The target is an IDEAL domain-containing protein from Bacillaceae, possibly just one domain of it. The site is a mostly helical surface that mixes hydrophobic and charged side chains, with a short loop near the C-terminus.

Target sequence: MKNEKSYTELMKARKMSKKVSVEAFMMNVYVQMIIDESLFHYHKNLLQEKIDSALDANDPSLFHLLSARYKKFLNDWGVAA

Starting binder, a nanobody: EVQLVESGGGLVQPGGSLRLSCTASGMIFIIYLMGWYRQAPGNQRELAATITRDGGTLYADSVKGRFTISRDKNTVYLQMNSLKPEDTAVYYCHLLSRRFGGPARDYWGQGTQVTVSS

Modelled complex:
């Protein structure tokens, strides 16, 4: 087993490990931001497409239902009504 | 818009303590990070401490054990203990946050001076 790293190599590894740890911390945050943004836009676009289809079909009941879902979707993401 | 209101800076003797606070207001939806960066004259702005949405923390090595970051909704606090002259800097509140209907962005406060002098 052993440990054979010189003192200099251990200090370099410690410094690199610390820098990588900070970068990993920030990367996880940025990944969560990108995922949230992608999910929001995907679901927003999907609902807008369904609302547009209800308008094209002249279906007031479906339009009302989808508009209510859109309102709830915005509320779930914290968008003010 | 997004506004950051900072308070708590000032002049203190070595070994003293200060508590910074920063409140974010305006069209804010999700705050991913809140924290503090600092900049001494002639130096680049550097992270002092930051806290995630879920309470994870990251500290600069130079402040670890002496500074404690905490968050209550849209307000972040930095408890600074055992202050040293090298802690002298302008401290900037930092927010990584999403506005309603918009992309996530960095937001910065105006800065508050912390001076540690004997």
């Amino acid at each position: 087993m052993k440990n054979e790293k010189s003192y200099t190599e251990l200090m370099k590894a410690r410094k690199m490990s610390k820098k990588v740890s900070v970068e990993a911390f920030m990367m996880n945050v940025y990944v969560q931001m990108i995922i949230d943004e992608s999910l929001f836009h995907y679901h927003k676009n999907l609902l807008q497409e369904k609302i547009d289809s209800a308008l094209d079909a002249n279906d007031p009941s479906l339009f009302h239902l989808l508009s209510a879902r859109y309102k709830k979707f915005l509320n779930d993401w914290g968008v003010a009504a | 818009e997004v506004q950051l209101v900072e308070s708590g800076g000032g002049l203190v003797q070595p070994g003293g303590s200060l508590r910074l606070s920063c409140t974010a207001s305006g069209m804010i939806f999700i705050i991913y990070l809140m924290g503090w960066y600092r900049q001494a004259p002639g130096n680049q702005r550097e992270l002092a401490a930051t806290i995630t949405r879920d309470g994870g923390t990251l500290y600069a090595d130079s402040v670890k054990g002496r500074f404690t970051i905490s968050r209550d909704k849209n307000t972040v606090y930095l408890q600074m203990n055992s202050l040293k002259p090298e802690d002298t800097a302008v401290y900037y509140c930092h927010l990584l946050s999403r506005r309603f209907g918009g992309p996530a962005r960095d937001y910065w406060g105006q800065g508050t001076q912390v001076t540690v002098s004997s």

Residues are numbered sequentially along each chain, not by an antibody scheme. The structures and binding effects here may be plausible, but all are computed and none is measured. Replacements are always in the binder and are made on the current lead, initially the starting design.

The first mutant is Arg53Glu + Leu96Ile. In CDR2, Arg53 forms a salt bridge with target Asp36, and in CDR3, Leu96 rests on target Met33. The predicted effect on binding, judged against the current lead, is a reduction. The mutant cannot be placed reliably on the target. Glutamate facing Asp36 would turn attraction into repulsion, though the isoleucine may also contribute.

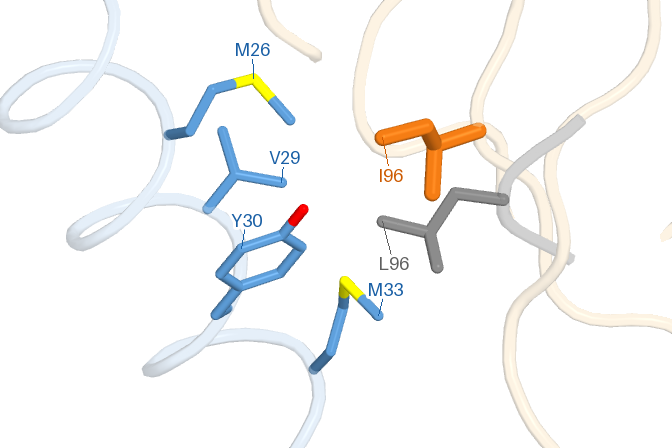
Leu96Ile near target Met26, Val29, Tyr30 and Met33, with the old side chain gray, the new one orange and target residues blue. Dashes in these pictures mark polar contacts in a single prediction; only those that persist from model to model count as bonds in the text.

In Phe29Asn + Tyr32Phe + Arg98Tyr + Gly101Ala, two CDR1 residues change: Phe29 touches target Gly78, while Tyr32 lies against Gln32 and Met33 and hydrogen-bonds to Asp36. In CDR3, Arg98 grazes target Met33 and Glu37, and Gly101 has no lasting contact. This variant is predicted to bind worse. Its pose is uncertain, and losing the tyrosine hydroxyl is one possible cause.

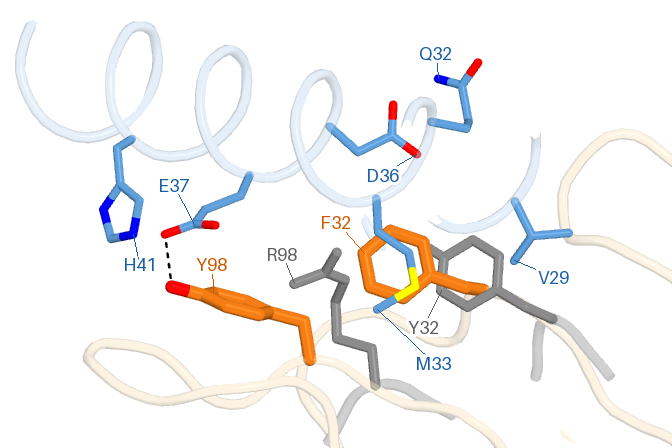
Tyr32Phe and Arg98Tyr near target Gln32, Met33, Asp36 and Glu37.

Thr52Val + Leu58Glu changes CDR2 residues that both lean on target Phe25, with Leu58 also reaching Val22. Modelled binding comes out weaker than for the current lead. No dependable pose emerges, perhaps because a carboxylate suits this hydrophobic patch poorly.

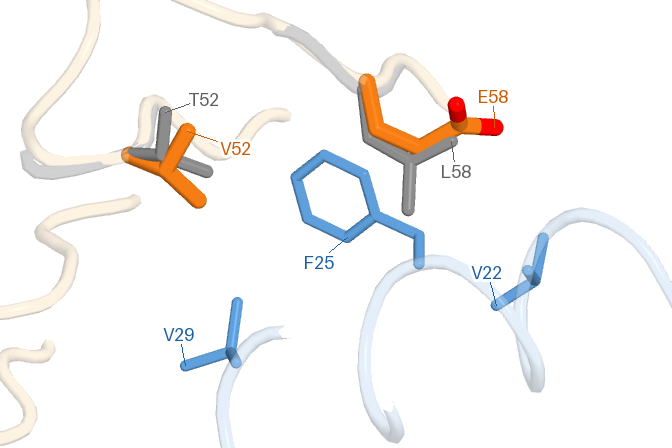
Thr52Val and Leu58Glu, laid onto the earlier pose, near target Val22, Phe25 and Val29.

In Thr50Ser + Leu58Thr + Leu96Ile + Ala104Phe, the first two positions help cover target Phe25 and the last two meet Met33. The computed effect is a reduction in binding. The placement is again unclear. Smaller side chains may leave Phe25 exposed, and reshaped ones may fit Met33 badly.

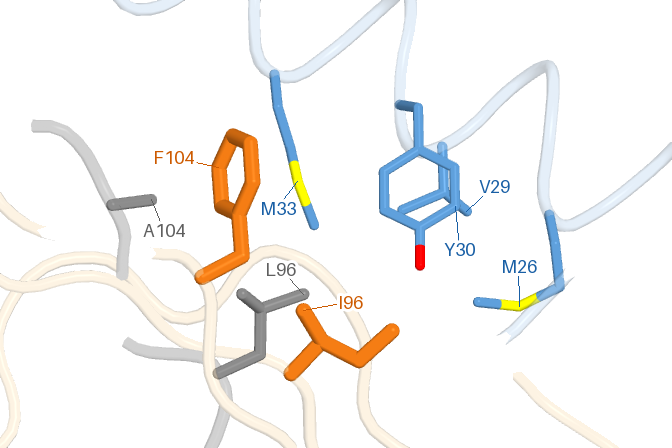
Leu96Ile and Ala104Phe near target Met26, Val29, Tyr30 and Met33.

Ile30Glu replaces a CDR1 residue that only brushes target Asp36. The variant is predicted to bind no differently. Glu30 makes no persistent contact, suggesting that the charge can stay in solvent.

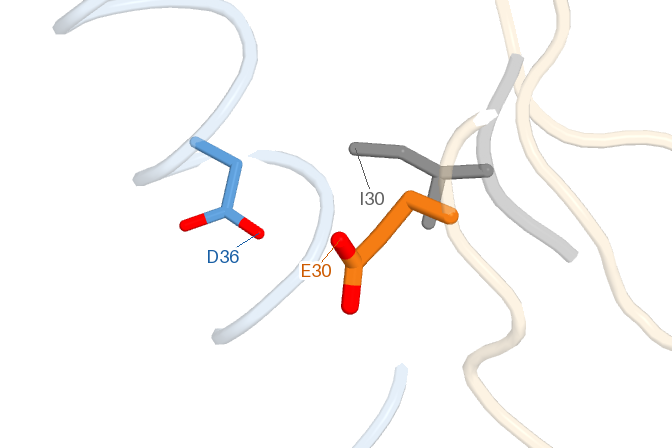
Ile30Glu near target Asp36.

Tyr32Trp + Leu33Gly + Thr50Asp + Leu58Met alters the hydrogen-bond partner of target Asp36 and three residues around Phe25. Of these, Leu33 also touches target Met26 and Val29. Predicted binding comes out weaker. No trustworthy pose is found. Removing the leucine side chain and putting a charge beside Phe25 could each undermine hydrophobic packing.

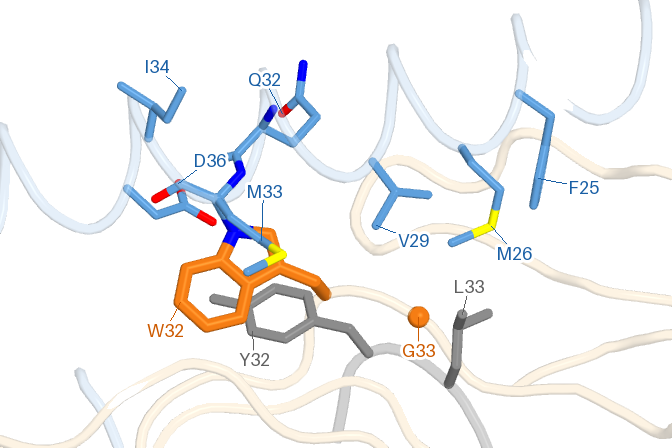
Tyr32Trp and Leu33Gly near target Phe25, Met26, Val29, Met33 and Asp36.

Arg98Lys keeps the positive charge at a position only loosely in touch with target Met33 and Glu37. The predicted effect on binding is an improvement, and this mutant becomes the current lead. Lys98 lies along Met33 and forms a salt bridge with Glu37, while the binder's Gly101 backbone gains a hydrogen bond to Glu37. Lysine apparently fits better, with its hydrocarbon stem on the methionine and its amine at the acid.

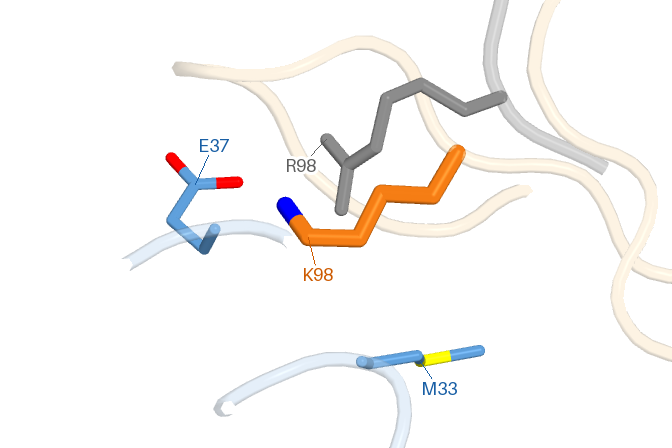
Arg98Lys, with the old binder laid onto the new pose, near target Met33 and Glu37.

In Thr50Met + Pro103Ile, Thr50 sits against target Phe25, while Pro103 in CDR3 has no regular partner. This variant is expected to bind no differently from the current lead. Met50 reaches target Met26 as well as Phe25, but the binder's Leu33 loses Val29, so gain and loss may cancel. Ile103 stays clear of the target.

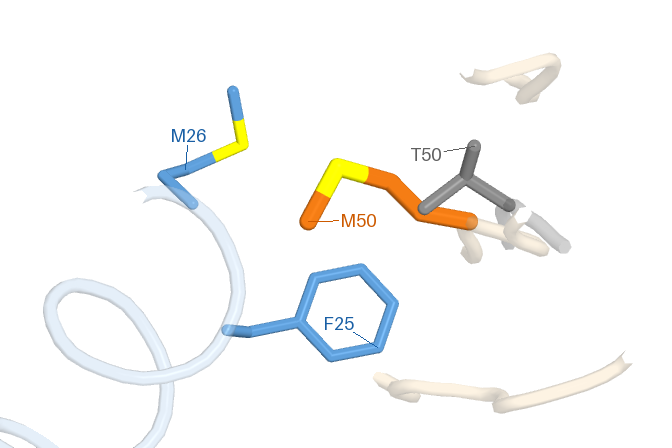
Thr50Met near target Phe25 and Met26.

Gly56Val + Arg99Gly replaces a CDR2 glycine that skims target Phe25 and a CDR3 arginine with no stable contact. Modelled binding comes out about equal to the current lead. Val56 settles onto Phe25 and Gly99 stays unengaged, so the added packing brings no evident benefit in this pairing.

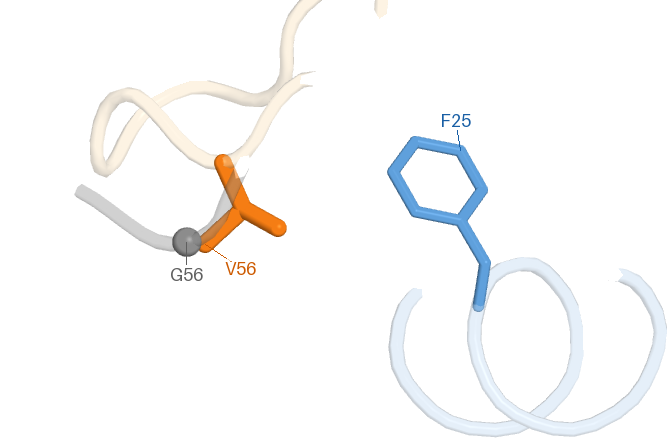
Gly56Val near target Phe25.

Tyr32Trp + Leu33Val + Gly56Ser + Phe100Gly revisits the residues by target Asp36 and Phe25. It also removes a CDR3 ring that now touches target Asp36, Glu37, Phe40, Trp77 and Val79. The computed effect on binding is a reduction. Trp32 still hydrogen-bonds to Asp36, but Val33 keeps only Val29, Ser56 makes only glancing contact and Gly100 makes none that lasts. The pose shifts, and the binder's Lys98 and Ala104 leave Met33. Lost hydrophobic coverage is a likely cause.

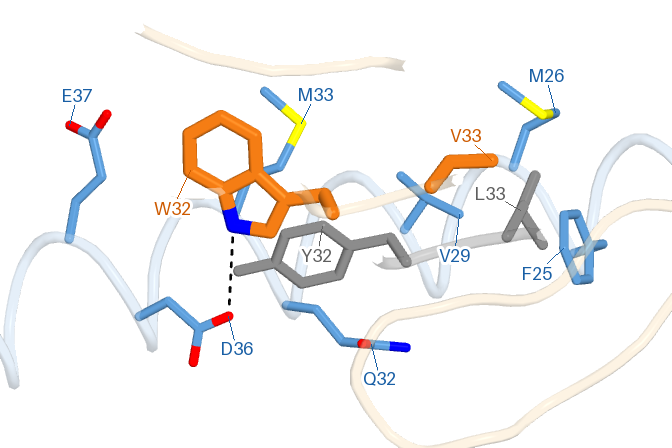
Tyr32Trp and Leu33Val near target Phe25, Met26, Val29, Met33 and Asp36.

Gly56Val + Phe100Pro + Gly101Glu + Gly102Arg changes the glycine near target Phe25 and a stretch of CDR3. There Phe100 makes its broad contact, the Gly101 backbone bonds to target Glu37, and Gly102 is free. The variant is predicted to bind better and becomes the current lead. In a shifted pose, Val56 meets Phe25, Pro100 retains Phe40, Trp77 and Val79, and Arg102 has no firm partner. Glu101 keeps the backbone bond, lies against target Phe40 and His41, and forms a salt bridge with Lys44. That charge pairing and a stiffer loop may both help, though neither is isolated.

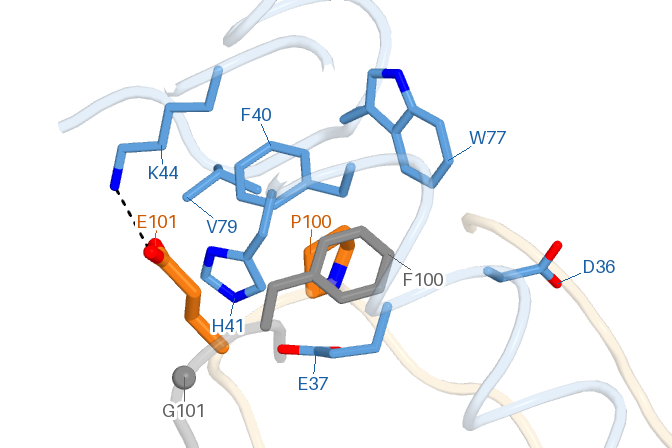
Phe100Pro and Gly101Glu near target Glu37, Phe40, His41, Lys44, Trp77 and Val79.

Phe29Lys swaps out the ring beside target Gly78. Predicted binding comes out about equal to the current lead. Lys29 lies on target Trp77, and the binder's Met27 picks up Asp76 while Ala104 loses Met33. An aromatic residue seems unnecessary here.

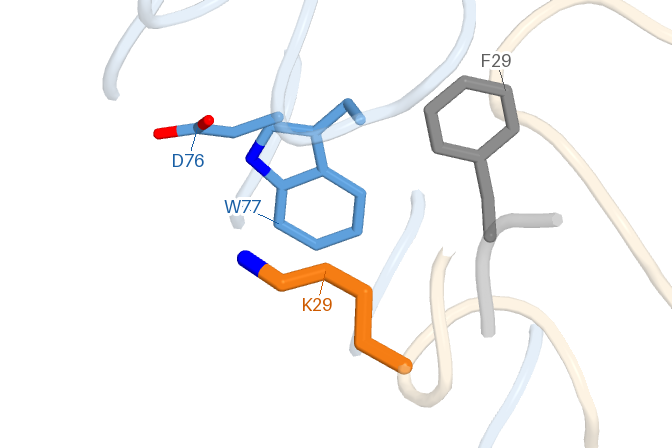
Phe29Lys, with the old binder laid onto the new pose, near target Asp76 and Trp77.

Tyr32Trp + Pro100Ser + Glu101Pro + Ala104Pro changes residues that respectively engage target Asp36, Trp77, Lys44 and Met33. The predicted effect on binding is a large reduction. The pose moves, and Trp32 spreads toward Glu37 and Trp77 without the hydrogen bond to Asp36. Ser100 makes a backbone bond to Glu37, Pro101 disengages, and Pro104 stays on Met33. The binder's Arg53 leaves Asp36 for Trp77. Losing the salt bridges to both Asp36 and Lys44 probably outweighs the new contacts.

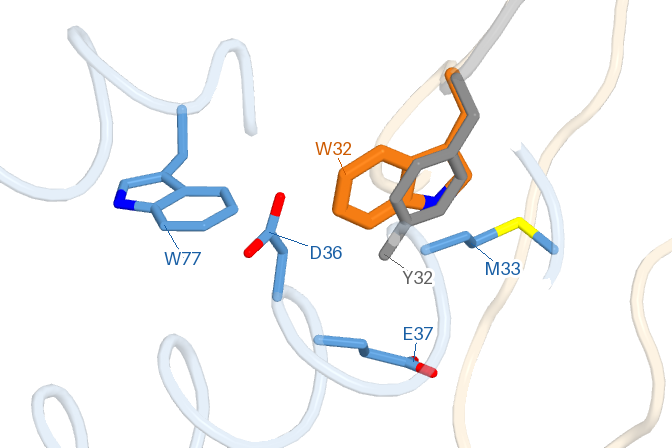
Tyr32Trp, with the old binder laid onto the new pose, near target Met33, Asp36, Glu37 and Trp77.

In Ile30Leu + Thr52Val + Leu96Ser + Arg99Gln, Ile30 now touches target Asp36 and Trp77, Thr52 meets Phe25, Leu96 covers Met33, and Arg99 bonds to the Gly78 backbone. This variant is modelled as binding worse. Leu30 keeps only Trp77, Val52 adds Val29, Gln99 preserves the bond, and the binder's Asp54 gains hydrogen bonds to Asn28 and Gln32. However, Ser96 scarcely reaches Met33 and Ala104 loses it, which may explain the decline.

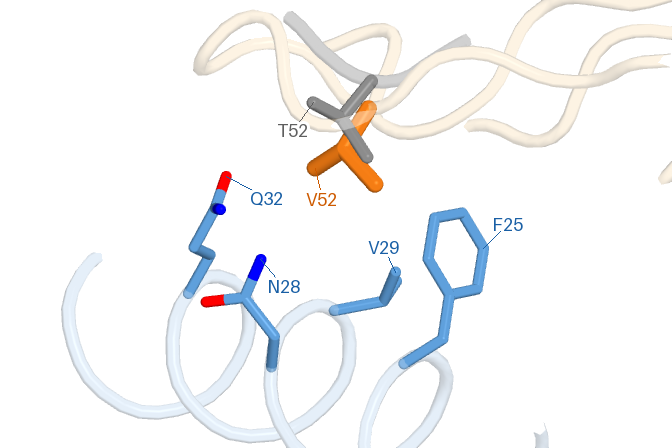
Thr52Val near target Phe25, Asn28, Val29 and Gln32.

Ser97Arg + Arg99Pro replaces an unengaged CDR3 serine and the arginine bonded to target Gly78. Predicted binding comes out stronger, making this the current lead. Both new residues touch the target's C-terminal region only lightly. The binder's Phe29 gains Asp76, while Leu58 loses Val22 and Ala104 loses Met33. These contacts do not explain the gain, though proline may help preorganize the loop.

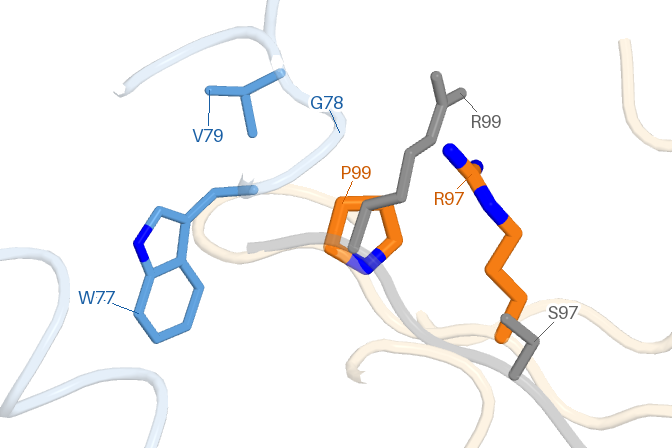
Ser97Arg and Arg99Pro near target Trp77, Gly78 and Val79.

In Met27Trp + Leu58Met + Leu96Phe + Pro100Tyr, the old residues touch, in turn, target Asp76, Phe25, Met33, and the Phe40 and Trp77 pair. The computed effect on binding is a large reduction. Every new side chain touches more of the target, with Tyr100 contacting the same residues that Phe100 once did. Yet the binder's Phe29 and Ile30 lose Trp77, and Phe29 also loses Asp76. The added bulk may displace CDR1, and losing proline may loosen CDR3.

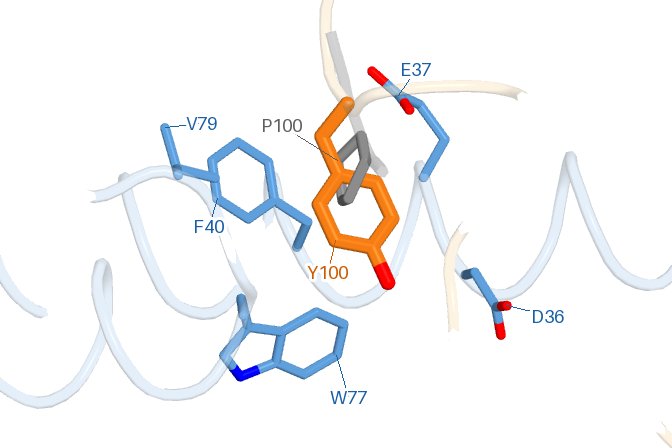
Pro100Tyr near target Asp36, Glu37, Phe40, Trp77 and Val79.

The best design overall carries Gly56Val + Ser97Arg + Arg98Lys + Arg99Pro + Phe100Pro + Gly101Glu + Gly102Arg. It is predicted to bind far better than the start, with moderate confidence in the modelled interface.

Final sequence: EVQLVESGGGLVQPGGSLRLSCTASGMIFIIYLMGWYRQAPGNQRELAATITRDGVTLYADSVKGRFTISRDKNTVYLQMNSLKPEDTAVYYCHLLRKPPERPARDYWGQGTQVTVSS

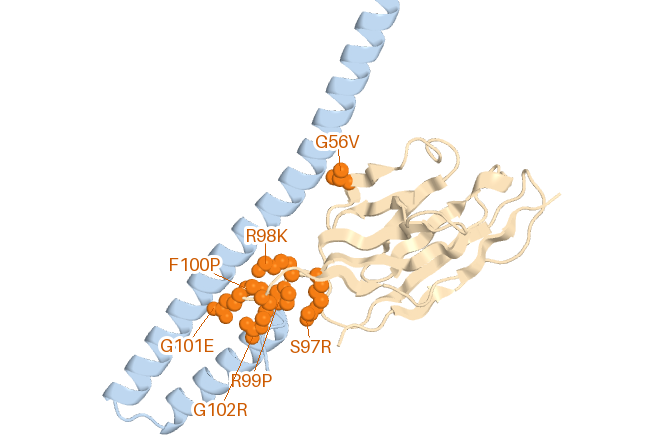
The final complex, with the target pale blue, the binder pale orange and side chains that differ from the start as orange spheres.

The predictions favor a binder that covers this target's hydrophobic patches and pairs with the charges beside them. Binder Leu33, Thr50, Thr52, Val56 and Leu58 surround target Phe25 with uncharged side chains, while Tyr32, Leu96 and Lys98 cover Met33. Target Asp36 takes a hydrogen bond from Tyr32 and a positive charge from Arg53. Target Glu37 pairs with Lys98, the only replacement predicted to help when made alone, and target Lys44 pairs with Glu101. A compact proline at binder position 100 suits Phe40 and Trp77, and a second at 99 may steady the loop. Binder positions 29 and 30 appear more tolerant.

The predictions disfavor acids facing Asp36 or Phe25, stripping side chains from the hydrophobic patches, and adding several bulky residues at once. Every mutant that replaces Tyr32, Leu33, Thr52, Leu58 or Leu96 fares worse, although none of those positions is tested alone.